Designing a minibinder against ribosomal protein bS6

The target is small ribosomal subunit protein bS6 from a Halanaerobiaceae bacterium.

Target sequence: MTRLYETAFVLRPDLEEEARDALLERIKGIITDNQGEIVEVDVWGNKKLAYEINKYDTGFYVIMTFKGGTALVKELERNFRILDGVLRSLVINKEG

Starting binder sequence: PSVPAEILRIEGVEGVKEADDDPPGHRSFLIRAYKAEEVAERVVRFLRRRLGLSEDVPIHTSISRSPKDQSPEGPAIIEIHVPLDQ

Computed backbone of the complex, before any changes:
Amino acid sequence: MTRLYETAFVLRPDLEEEARDALLERIKGIITDNQGEIVEVDVWGNKKLAYEINKYDTGFYVIMTFKGGTALVKELERNFRILDGVLRSLVINKEG
Amino acid sequence: PSVPAEILRIEGVEGVKEADDDPPGHRSFLIRAYKAEEVAERVVRFLRRRLGLSEDVPIHTSISRSPKDQSPEGPAIIEIHVPLDQ
């Protein structure tokens, strides 16, 4: 059963642009290789965090909307846990 | 229930994920929401109560938005960093 999902993920800010773009294409490939369809990719880019205390930092934010089954979501989440350049990830079922 | 599962029940939270051990010394939560300032306030208040944190303990929040929609009502990502319990 195919449903509409959204994933938000944050890539390490210290990746060179070429490495970051390759990682983004790899994440897209996980979706398409697992019978998913990418509906929208919304690149928010580097976002600076404001701290009163020293620090943290930036991340490169990407939001993707895609269609797929639960098996795709499990595979995507598994890859987010092991891909070195992914700091944060979140997958939401938009249909419910 | 787990802390992320309880956060997901808070009004306005569309999704939540706790990050593994990053940054060091903190628990970190990634939250998808609209009206993110209101939602962040609710989540911070919940976390202080749930984890027993006094107002003196700093909780760091950030809100990120699409460059194409910076409105307070638009889609946002909230990141919350809470000191580890010790």

Every structure here is computed, and every verdict rests on prediction rather than on measured binding.

What happens if the first candidate puts leucine in a binder loop, S66->L? The mutation is predicted to be harmful. Serine rests against the target's W44, and leucine touches D42 as well. However, binder D22 and R65 lose their backbone hydrogen bonds to target R88 and K47, and binder R32 nears the like charge of target K94. The larger side chain may push the binder out of place. The starting sequence remains the working design.

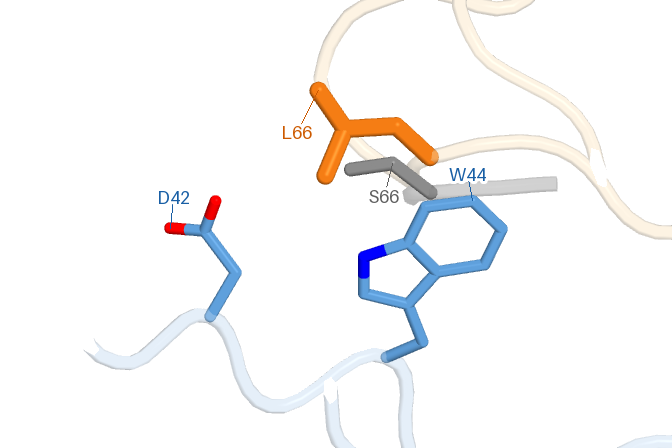
S66->L beside target D42 and W44, with the old side chain gray, the new one orange and target residues blue. Throughout, dashed lines are the polar contacts of just the one model drawn; the description keeps to bonds found in a majority of the models.

What about removing a side chain from the binder's fourth strand, E79->G? This is predicted to be very helpful. Glutamate hydrogen bonds to target Y61, whereas glycine only grazes A50. Binder D21 gains a salt bridge to target R88 as D22 loses its backbone bond there, and binder H60 shifts from target Y51 to A50. Perhaps housing a bulky, charged group costs more than its hydrogen bond repays. This becomes the working design.

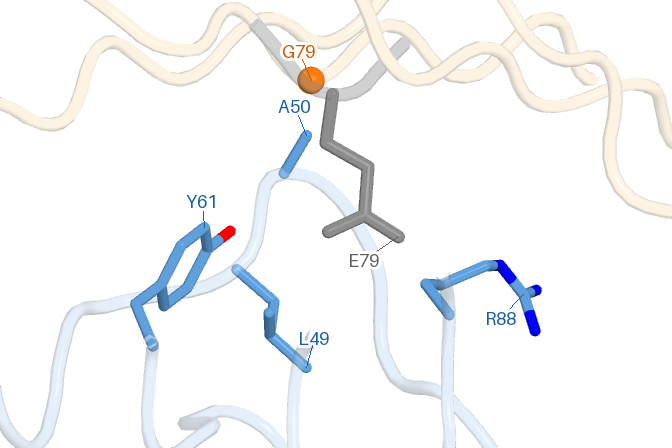
E79->G with target L49, A50, Y61 and R88.

Does shortening a side chain on the same strand, I77->V, matter? It is predicted to be harmless. Isoleucine lies against target A8, W44 and Y61, and valine keeps the aromatic contacts but loses A8. Binder S64 picks up target Y61, while binder K68 loses a salt bridge to target D42. With no net gain, isoleucine stays.

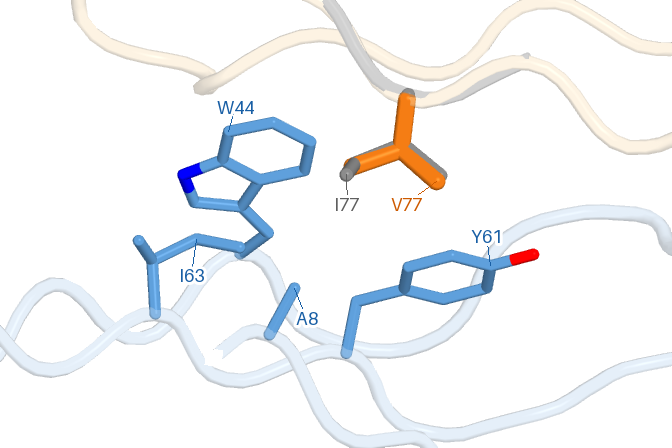
I77->V among target A8, W44, Y61 and I63.

How does P83->I, farther along that strand, fare? It is predicted to be helpful. Proline makes no steady contact, but isoleucine settles against target Y51, and binder H60 regains that ring too. A branched hydrophobic residue suits both a strand and an aromatic neighbor, which may explain the gain. The working design now carries E79->G/P83->I.

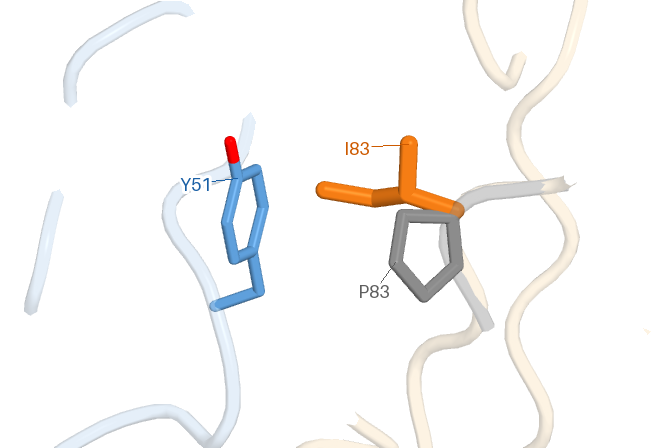
P83->I beside target Y51.

What would a more flexible side chain do, I77->M? The change is predicted to be harmless. Methionine meets target A8, W44 and Y61 just as isoleucine does, so this patch seems to accept several hydrophobic shapes. The working design is unchanged.

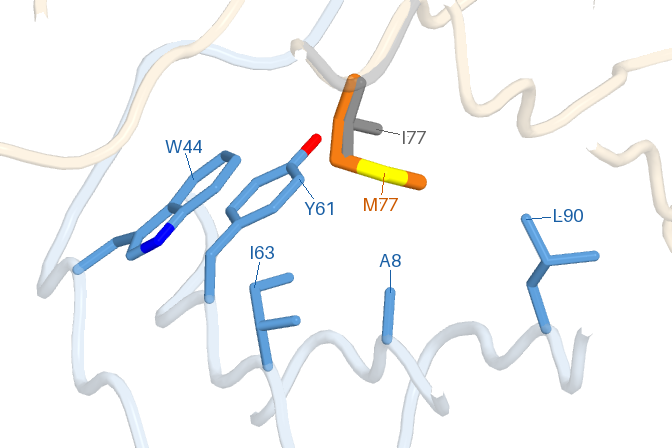
I77->M among target A8, W44, Y61, I63 and L90.

And adding a methyl group, G79->A? This candidate is predicted to be neutral. Alanine brushes target Y61 as well as A50, and binder S62 gains a hydrogen bond to the A50 backbone. Glycine stays, though the earlier gain probably comes from shedding glutamate, since either small residue serves.

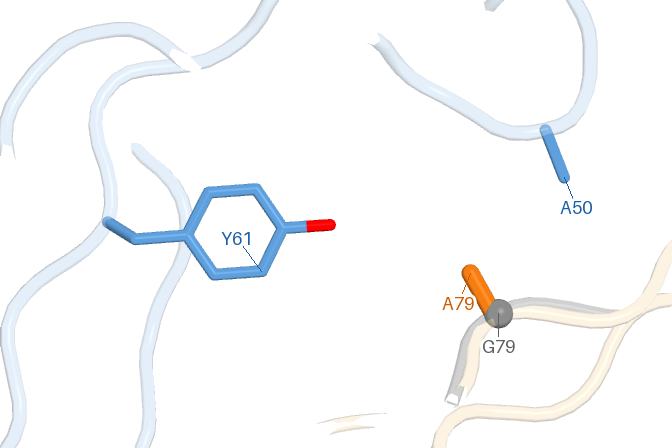
G79->A near target A50 and Y61.

What follows from trimming the fourth strand with I83->V? The trim is predicted to be harmless, and isoleucine is kept. Valine also leans on target Y51, suggesting that the smaller branched side chain covers enough of the ring.

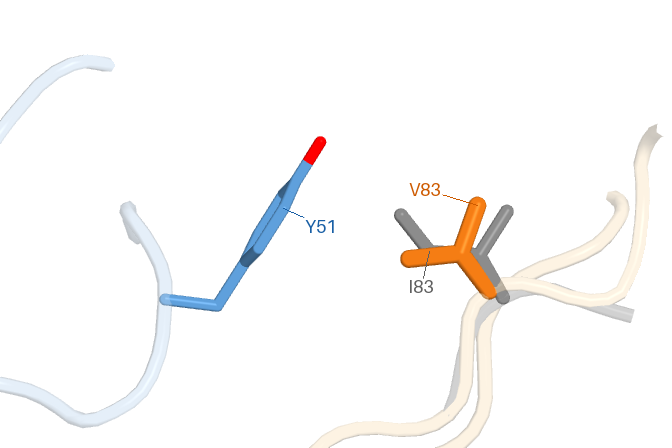
I83->V beside target Y51.

How does the binder's loop take S66->I? This mutation is predicted to be harmful and is dropped. In the working design, serine hydrogen bonds to target D42 while touching W44, and isoleucine keeps only W44. New contacts from binder R32, S62 and S64 do not compensate. Together with the leucine result, this suggests that a bulky hydrophobic group fits poorly beside the target's aspartate.

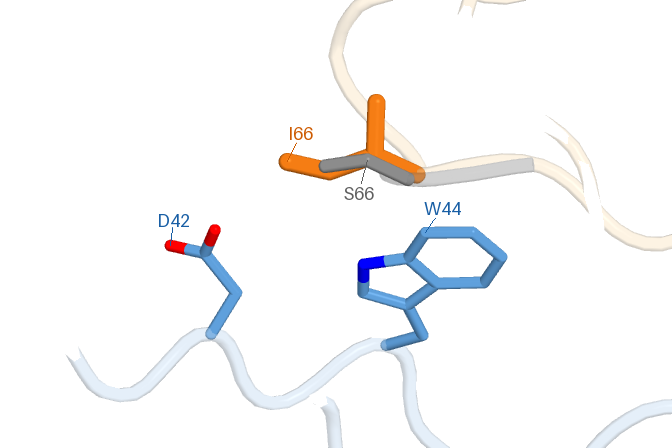
S66->I next to target D42 and W44.

What does G15->A do in the binder's first strand? It is predicted to be neutral. Alanine turns a glancing approach to target L90 and I92 into real packing. Binder E14 gains contact with target I92 and a salt bridge to K94, while binder K17 trades packing on target L90 for a hydrogen bond to S89. Why these additions bring no gain is unclear, and glycine stays.

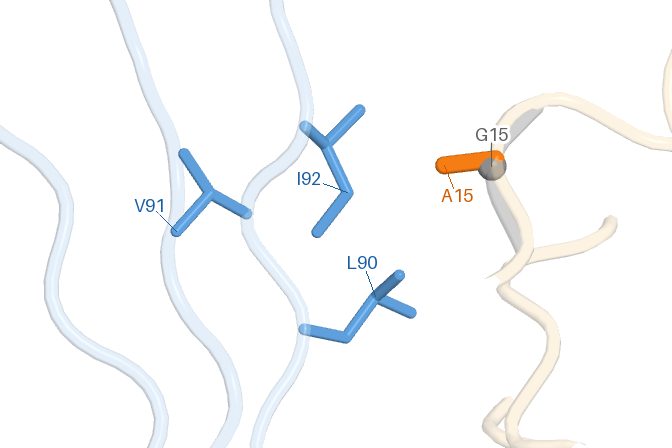
G15->A facing target L90, V91 and I92.

Does the kind of ring matter in the third strand, H60->F? The swap is predicted to be harmless. Both rings sit against target A50 and Y51, so histidine's polar atoms appear dispensable. Lacking any advantage, phenylalanine is set aside.

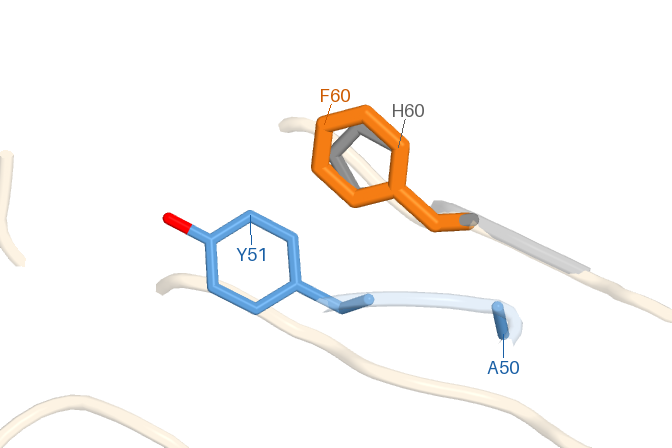
H60->F against target A50 and Y51.

Back in the first strand, what comes of V16->L? It is predicted to be neutral and is not kept. Leucine, like valine, only skims target L90, so the extra length finds no new surface.

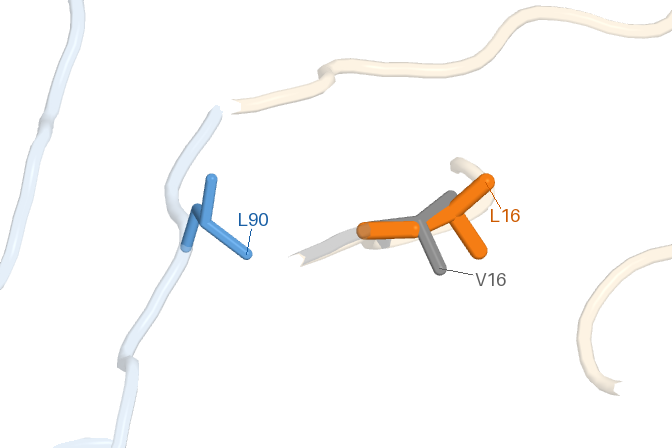
V16->L near target L90.

What if a large aromatic replaces a loop charge, R65->W? This is predicted to be harmless. The hydrogen bond to target K47 comes from the binder's backbone, which probably explains why it survives. Binder S62 gains a bond to the target's A50 backbone and binder I77 reaches target I63, without net benefit. Arginine remains.

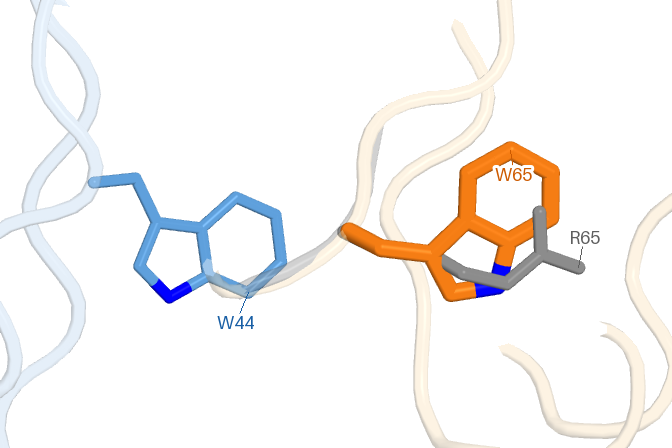
R65->W near target W44.

How about stiffening another loop with A19->P? The candidate is predicted to be neutral, so alanine stays. Both residues nestle against target R88, and the loop apparently accommodates proline's ring.

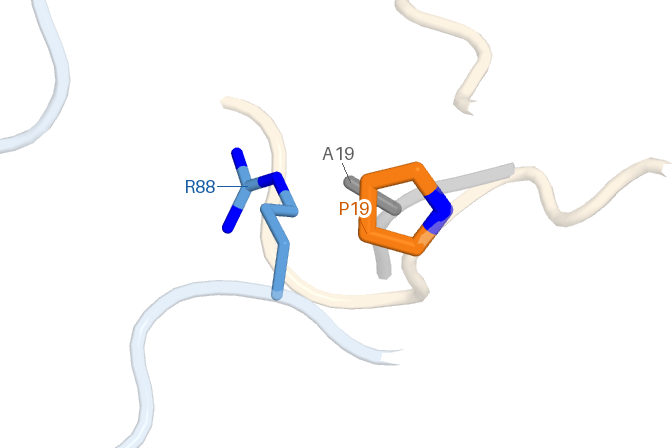
A19->P beside target R88.

Does removing a positive charge, K68->Q, change anything? It is predicted to be harmless. In this working design the loop lysine only brushes target D42, as does glutamine, so there seems little to lose. Lysine is retained.

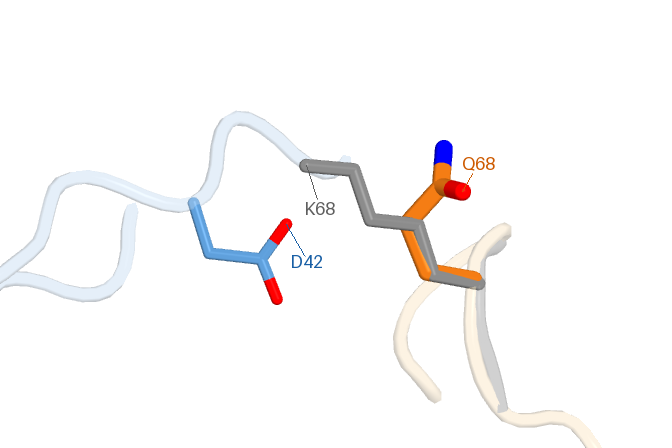
K68->Q near target D42.

And removing a negative charge from a loop, D21->T? This too is predicted to be harmless. Aspartate's salt bridge to target R88 gives way to a faint touch, while binder D20 comes to rest on target R81. The bridge seems expendable, but the working design keeps it.

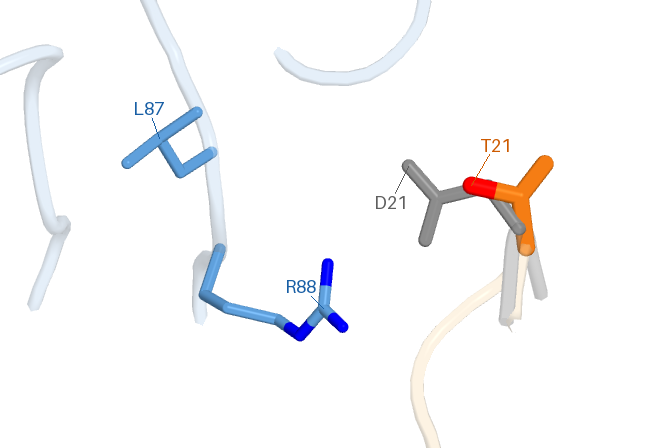
D21->T near target L87 and R88.

What if that charge is reversed, D21->K? The reversal is predicted to be neutral and is not adopted. Lysine gives up the bridge to target R88 and hydrogen bonds to the backbone of V86, and binder D20 again meets target R81. These new contacts may offset the loss, or the bridge may simply contribute little.

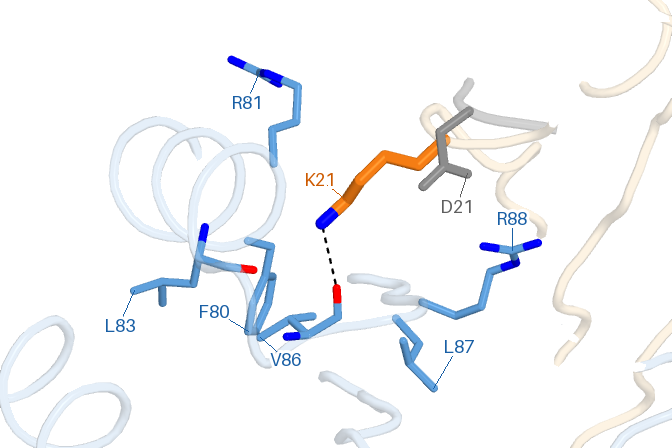
D21->K with target F80, R81, L83, V86, L87 and R88.

What happens with a ring in the first strand, K17->H? It is predicted to be harmless. Both side chains lie against target L90, suggesting that this contact needs no full positive charge. Lysine stays.

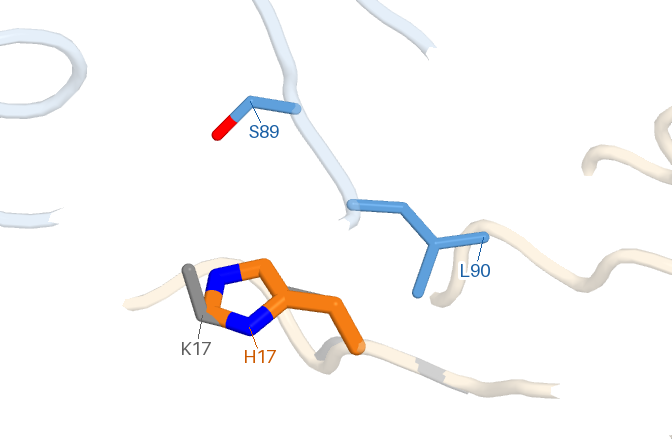
K17->H beside target S89 and L90.

How does its neighbor respond to V16->I? This is predicted to be neutral, and valine remains. Isoleucine hardly reaches target L90, just like valine and leucine, so the position looks peripheral.

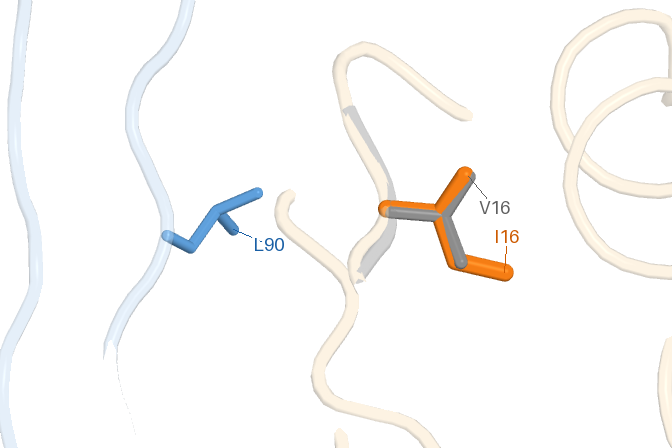
V16->I near target L90.

What about a shorter, uncharged residue in that strand, E14->N? The mutation is predicted to be harmless. Both residues make only marginal contact with target I92, leaving little at stake, and glutamate is kept.

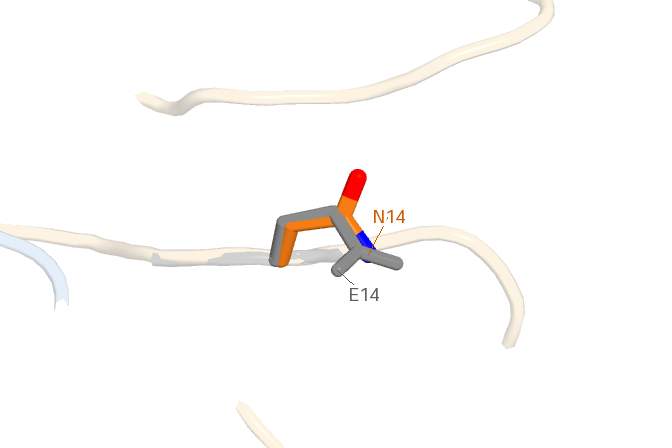
E14->N, with no target residue close enough to be drawn.

The best design overall carries E79->G/P83->I. It is predicted to be far better than the start, and its interface is modelled with confidence.

Final binder sequence: PSVPAEILRIEGVEGVKEADDDPPGHRSFLIRAYKAEEVAERVVRFLRRRLGLSEDVPIHTSISRSPKDQSPEGPAIIGIHVILDQ

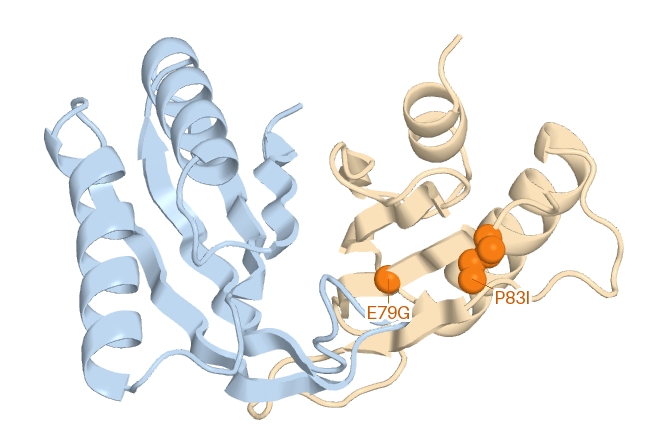
The whole final complex, with the target pale blue, the binder pale orange and the side chains that differ from the start as orange spheres.

So what does this target want? The predictions favor covering its aromatic residues with the binder's third and fourth strands. Target Y51 is met by binder H26, H60, H81 and I83, with isoleucine or valine preferred over proline at 83 and either tested ring accepted at 60. Target W44 and Y61 take a hydrophobic residue at binder 77, where isoleucine, valine and methionine all serve. Near target A50 and Y61, binder 79 does best small, as glycine or alanine.

In the adjoining loop, the predictions favor a small polar serine at binder 66, beside target D42 and W44, while position 65 reaches target K47 through its backbone. Binder R32 pairs with target E6, and binder D21 and D22 with target R88, although D21 is replaceable and the other two are untested. Binder positions 14 to 17, 19 and 68 tolerate the mutations tried without gaining from them. The choices to avoid, by these predictions, are glutamate at 79, proline at 83, and leucine or isoleucine at 66.